# Nanobody design against a YlxR family protein

The target is a YlxR family protein from Actinomycetes.

Target sequence: MVSPNRSRKGSARAQPVRTCIGCRDRVTPSELIRIVAVVSGSAVTAVPDPRRSAPGRGAHLHPSLACLELAVRRKAFTRALRVEGQIELAAVKAYLGDPEGSLTSPPDQVSSTTTSPPGGAHR

Starting nanobody, numbered sequentially along the chain: EVQLVESGGGVVQPGGSLRLSCAASGSFADIIVSAWYRQAPGKQRELVALIDFLGRTSSADSVKGRFTISRVNAKDTVYLQMNSLRPEDTALYYCYMVVYPGPPLVAYWGQGTLVTVSS

The two are predicted to dock like this:
């Protein structure tokens, strides 16, 4: 979902490059998934943006668990998405995971906790 | 605007089962992520299980093998089947969805449904 551009700023045929936040390689955007942060109260969730249509700052990642692990070790999601605190990566993990594994074998680790009470649900 | 309505909470004995449901209503184009979170008294809210628009799931280690998230009928209703319940599962359970109502991704929370596991 990357080639919608017909006359963007300056580069007629050259594709922009993006950096994978995991491995730091500079590649064409078609090789990467865009991830955005969704903030609701104190909860911060990293969410794949397959349509590349969500506004705001995005992070780009090779669609591989290897690059996800590198990004986690480097704390790259919080930096690239300019958010603080724990960021929930379960949606990204699900998007990248094996469909069979996603259906029957959840990850062996406990997910991060959120800090806010449910009060935000009113407004 | 989207509203999430949860149901299915209640009091159950250890080892019992409950099925939570969450129905989304309102104006939205797509649901990208659906999830259940929980918050026990005096504790931080935590993710329990998540399902994405492709049907791929993720679950917390503490509920692995006991809880199953699923969805039916055009992705507007999400379920959490909770088996082999333990007292430590006692919490307020929240439905959470991220949707494309238009250009921005927007997150919505349900009001919460209480699950109490005790004899």

All structures here, and every verdict on whether binding rises, falls or holds, come from computation rather than measurement.

## Round 1

Changing the binder's Asp30 to Trp in CDR1, with Tyr100 to Gln and Leu105 to Lys in CDR3, is predicted to diminish binding sharply. Originally, Asp30 forms a salt bridge with target Arg51, Tyr100 hydrogen-bonds to target Asp49 and leans on Arg51, and Leu105 rests against target Val38 and Ala54. The variant cannot be placed reliably. Removing an acid and a ring while putting charge on a nonpolar patch could each hurt, but their effects are inseparable here. The starting design stays.

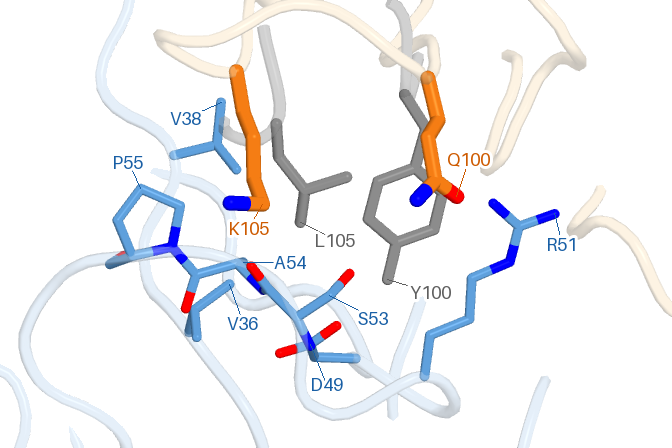
Tyr100 to Gln and Leu105 to Lys, overlaid on the earlier pose near target Val38, Asp49, Arg51 and Ala54, with old side chains gray, new ones orange and target residues blue. In every panel, a dashed line is a polar contact in that particular model; the discussion ignores those that don't recur across predictions.

## Round 2

Thr57 to Ile and Ser58 to Ala in CDR2, plus Pro103 to Asp in CDR3, leave predicted binding about the same. Position 57 trades a faint contact with target Ala94 for one with target Glu100, and position 58 still only grazes target Ala90. Asp103 loses proline's light touch on the target's Ser53–Pro55 stretch. The pose shifts and binder Arg56 reaches target Pro99, but the substitutions are not kept.

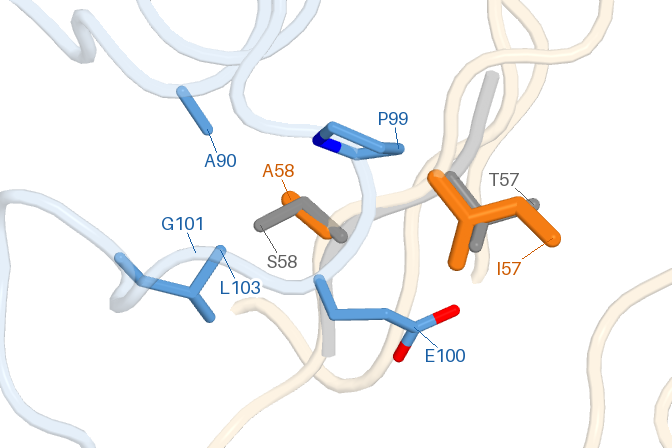
Ser58 to Ala and Thr57 to Ile near target Ala90, Pro99 and Glu100, with the old binder overlaid on the new pose.

## Round 3

Asp30 to Glu in CDR1 and Ser58 to Val in CDR2 are predicted to boost binding greatly. The pose adjusts, and the longer Glu30 preserves the salt bridge to target Arg51. Where serine only skimmed target Ala90, Val58 nestles against Ala90, Lys93 and Ala94 on the target's helix. A branched nonpolar side chain plausibly covers this alanine-rich surface better than serine or alanine, though Glu30 may share the credit. This becomes the best design so far.

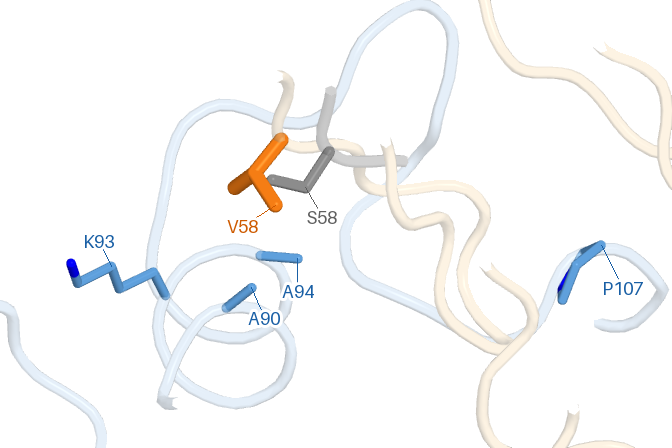
Ser58 to Val beside target Ala90, Lys93 and Ala94.

## Round 4

A steep drop in binding is predicted for Leu54 to Phe in CDR2, combined with Tyr100 to His and Leu105 to Ser in CDR3. In the best design so far, Leu54 lies against target Tyr95 and Leu105 against target Ala54. Binder Tyr100 touches target Pro50 and Arg51 and hydrogen-bonds to Asp49 and the Arg51 backbone. No dependable pose emerges for the variant, which is dropped. Histidine's shorter reach and serine's lack of nonpolar bulk are possible causes, but Phe54 could contribute too.

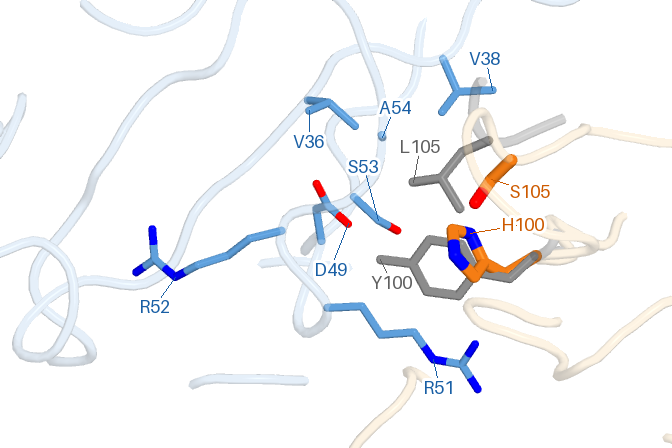
Tyr100 to His and Leu105 to Ser, overlaid on the earlier pose near target Asp49, Arg51 and Ala54.

## Round 5

On its own, Pro103 to Asp in CDR3 is predicted to make little difference to binding. Proline brushes target Ser53 and Pro55, while aspartate, in a shifted pose, sits against Pro55 without forming a salt bridge. Together with round 2, this suggests a tolerant position at the edge of the interface. Pro103 stays.

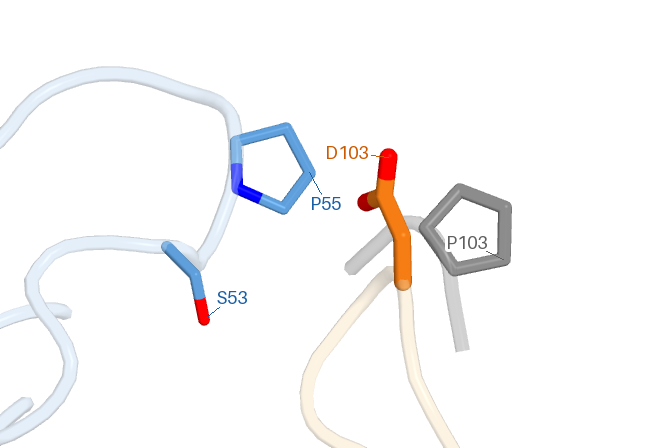
Pro103 to Asp next to target Ser53 and Pro55.

## Round 6

Ala29 to Asp in CDR1 is predicted to boost binding. Alanine hardly reaches target Arg51, whereas aspartate forms a salt bridge with it. As the pose shifts, binder Leu105 gains contact with target Asp49, and framework Leu47 leaves target Glu88. Arginine's broad, positively charged tip can engage neighboring acids, so the added pairing likely explains the gain. Asp29 joins the best design so far.

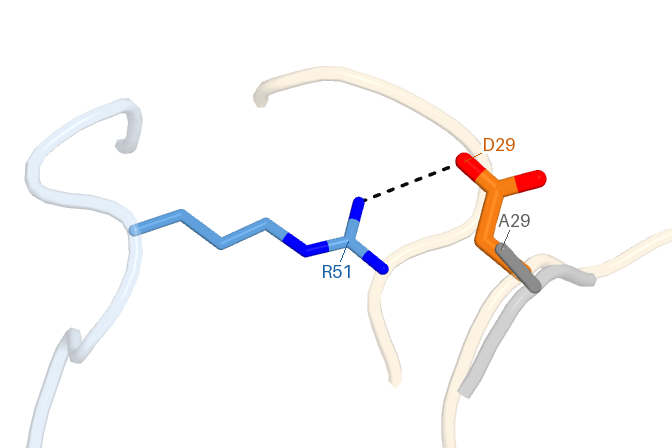
Ala29 to Asp beside target Arg51, with the old binder overlaid on the new pose.

## Round 7

Together, Arg56 to Ser in CDR2 and Tyr100 to Leu in CDR3 are predicted to diminish binding severely. Binder Arg56 had lain along target Ala94 and Tyr95, hydrogen-bonding to the Tyr95 backbone. Serine is much shorter, and leucine's side chain cannot reproduce tyrosine's hydrogen bonding to the target's Asp49–Arg51 loop. The variant has no trustworthy pose, so these explanations are tentative, and it is set aside.

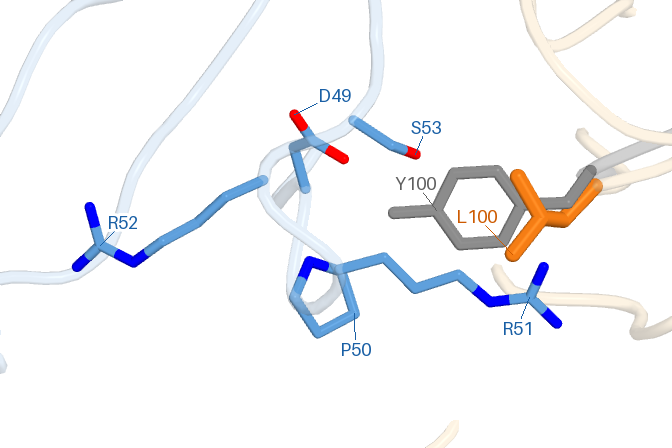
Tyr100 to Leu, overlaid on the earlier pose near target Asp49, Pro50 and Arg51.

## Round 8

Arg56 to Leu alone, in CDR2, is predicted to diminish binding heavily. The model again fails to settle on a pose. Leucine could offer nonpolar contact to target Ala94 and Tyr95, but its side chain cannot replace arginine's hydrogen bond to the backbone. This suggests that the end of the target's helix needs a polar partner. Arg56 is retained.

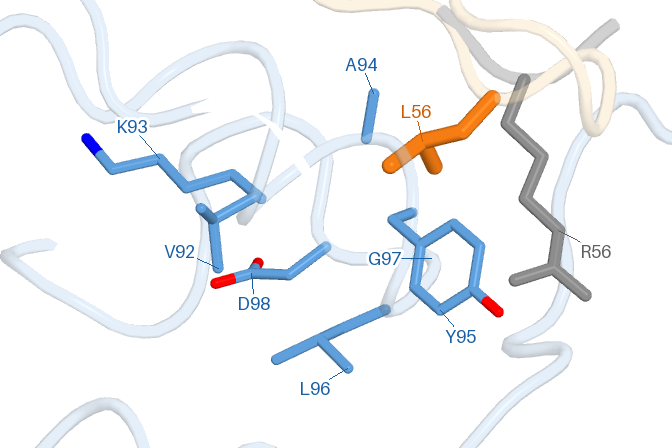
Arg56 to Leu, overlaid on the earlier pose near target Ala94, Tyr95 and Gly97.

## Round 9

Predicted binding falls a long way with Asp29 to Tyr and Val33 to Leu in CDR1, plus Leu54 to Ile in CDR2. Tyr29 gives up the salt bridge to target Arg51 and finds no lasting contact. Leu33 meets target Val47 more fully than valine did, and Ile54 remains against target Tyr95.

In the shifted pose, binder Leu105 gains target Val38, but Ile32 loses target Pro50 and Tyr100 lets go of Arg51. A looser hold on this target loop probably matters, though no single substitution can be blamed. None is kept.

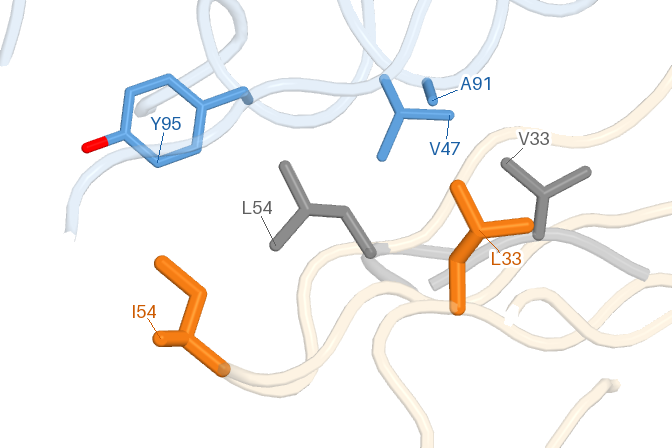
Val33 to Leu and Leu54 to Ile near target Val47, Ala91 and Tyr95.

## Round 10

Val98 to Ile in CDR3 is predicted to diminish binding. Valine sits against Val38 and Val47 on the target's strands, and the larger isoleucine also reaches Thr45. The pose moves, however: binder Ile32 loses target Pro50, and Leu105 exchanges target Asp49 for Val38. The extra bulk may cost contacts with the target's loop, although the contacts alone do not settle this. Val98 stays.

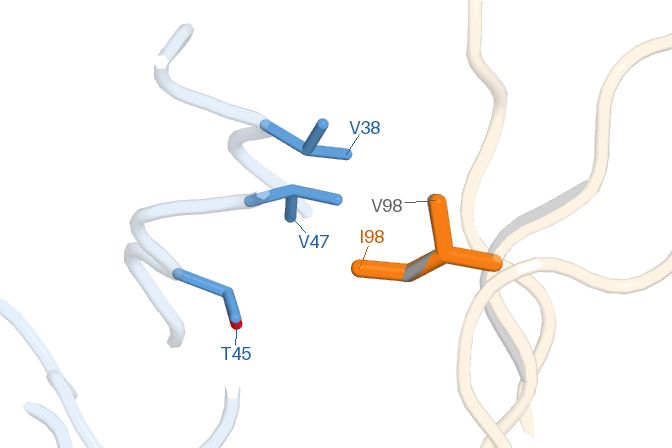
Val98 to Ile among target Val38, Thr45 and Val47, with the old binder overlaid on the new pose.

## Round 11

Pairing Asp29 to Ser in CDR1 with Val98 to Ile in CDR3 is predicted to diminish binding. Neutral Ser29 loses the salt bridge to target Arg51, and Ile98 touches target Val38 and Thr45 but no longer Val47. Binder Tyr100 swaps its hydrogen bond to the Arg51 backbone for one to target Ser53. Binder Ile32 and Leu105 change partners as in round 10, and Leu47 regains target Glu88. Since Ile98 alone is already unfavorable, the cost of Ser29 is unclear. The pair is discarded.

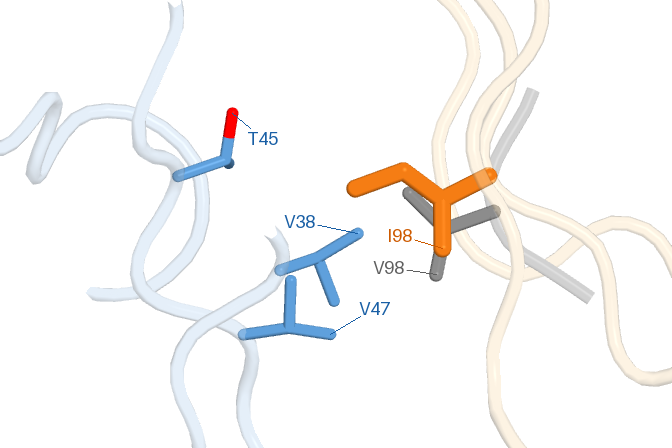
Val98 to Ile beside target Val38, Thr45 and Val47.

## Round 12

Leu54 to Arg in CDR2, with Val98 to Ile and Pro101 to Lys in CDR3, is predicted to boost binding. Arg54 keeps leucine's contact with target Tyr95 and adds a hydrogen bond to its backbone. Ile98 spans target Val38, Thr45 and Val47, while position 101 makes no sustained contact before or after.

Elsewhere, binder Leu47, Asp52 and Pro103 gain contact with target Glu88, Ala94 and Ser53 respectively. Binder Arg56 withdraws from Tyr95, and Ile32 from target Pro50. Because Ile98 alone was unfavorable, Arg54 is a plausible source of the gain, but an indirect effect of Lys101 cannot be excluded. All three substitutions enter the best design so far.

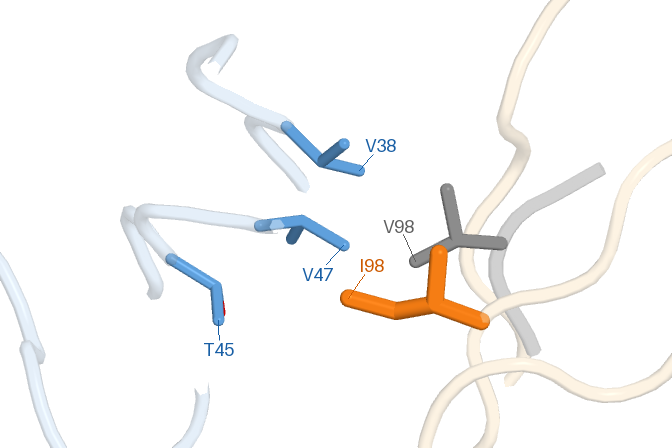
Val98 to Ile with target Val38, Thr45 and Val47 around it.

## Round 13

With Arg54 to Ile and Arg56 to Asn, both in CDR2, predicted binding holds roughly steady. Ile54 still touches target Tyr95 but loses the backbone hydrogen bond. Asn56 keeps arginine's contact with target Ala94 and adds a hydrogen bond to that residue's backbone. One bond may compensate for the other, suggesting that a polar partner for this helix end matters more than arginine itself. The best design so far is unchanged.

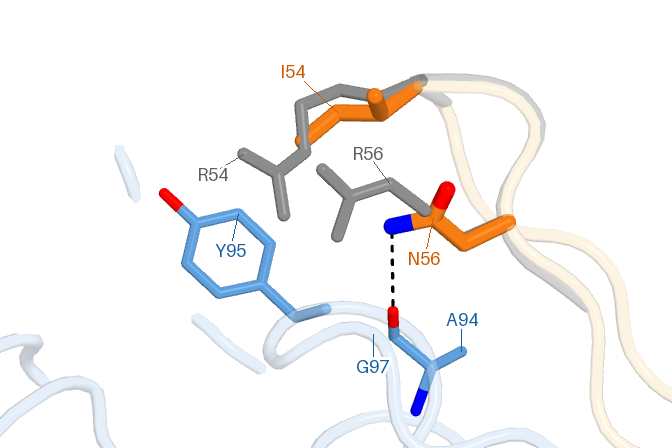
Arg56 to Asn and Arg54 to Ile near target Ala94, Tyr95 and Gly97, with the old binder overlaid on the new pose.

## Round 14

Tyr100 to Gln and Leu105 to Ile, both in CDR3, are predicted to diminish binding. Gln100 stays against target Arg51 and hydrogen-bonds to target Ser53, but loses tyrosine's contact with Pro50 and its hydrogen bonds to Asp49 and the Arg51 backbone. Ile105 keeps target Asp49 and Ala54 while trading Val47 for Val38. The pose shifts, and binder Pro104 leaves target Pro55. Glutamine seems an incomplete replacement for the ring and hydroxyl, though Ile105 may also contribute. Neither is adopted.

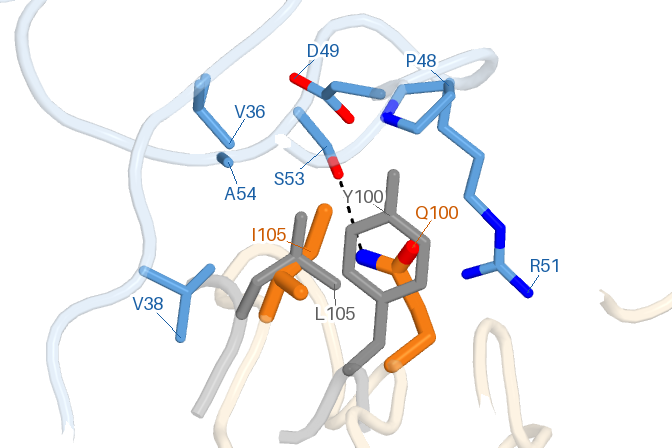
Leu105 to Ile and Tyr100 to Gln near target Val38, Asp49, Arg51, Ser53 and Ala54.

## Round 15

A large loss of binding is predicted for Arg54 to Leu in CDR2 with Ile98 to Tyr in CDR3. The variant cannot be positioned with any certainty. Leucine removes the side chain that hydrogen-bonds to the backbone of target Tyr95, but earlier designs accommodated Leu54. The likelier problem is that tyrosine is too bulky for the space against target Val38, Thr45 and Val47. Both substitutions are dropped.

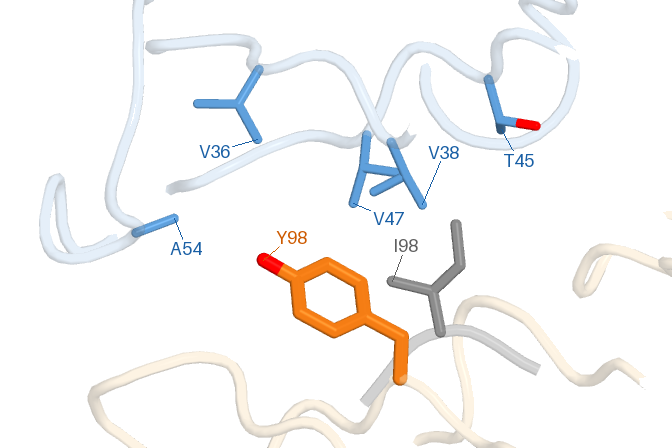
Ile98 to Tyr among target Val38, Thr45 and Val47.

## The best design

The round 12 design is the best overall, with a confidently modelled interface and much stronger predicted binding than the start. It carries Ala29 to Asp, Asp30 to Glu, Leu54 to Arg, Ser58 to Val, Val98 to Ile and Pro101 to Lys.

Final sequence: EVQLVESGGGVVQPGGSLRLSCAASGSFDEIIVSAWYRQAPGKQRELVALIDFRGRTVSADSVKGRFTISRVNAKDTVYLQMNSLRPEDTALYYCYMIVYKGPPLVAYWGQGTLVTVSS

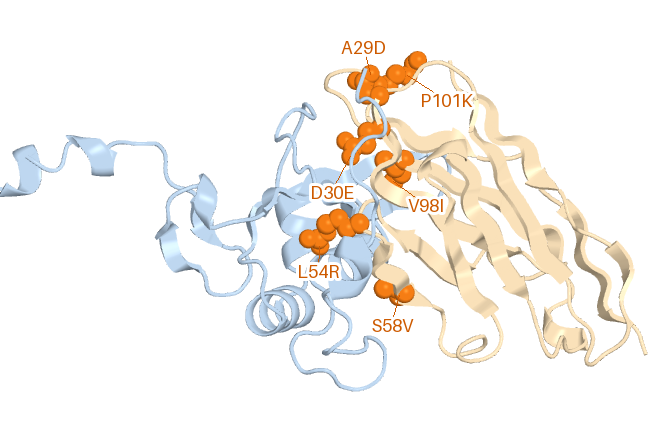
The whole final complex, with the target pale blue, the binder pale orange and side chains that differ from the start as orange spheres.

## What this target wants from a binder

At the target's Asp49–Arg51 loop, the predictions favor acids at binder positions 29 and 30 to pair with Arg51, and tyrosine at 100 for ring contact and hydrogen bonding. Every variant replacing Tyr100 fares worse, although each carries other substitutions.

Along the target's Ala90–Tyr95 helix, they favor a compact nonpolar residue such as valine at binder position 58, and a hydrogen-bond donor at 54 or 56 that reaches the backbone. On the target's strands, binder position 98 suits valine or, depending on the other substitutions, isoleucine, with leucine nearby at 105. Binder Leu50, Phe53, Tyr96 and Trp109 contact the target in both the starting and final designs but are untested.

The predictions argue against removing the CDR1 acids, leaving the helix end without a polar partner, or putting a large ring at binder position 98. Polar or charged residues at 105 also look risky, though they appear only in combinations.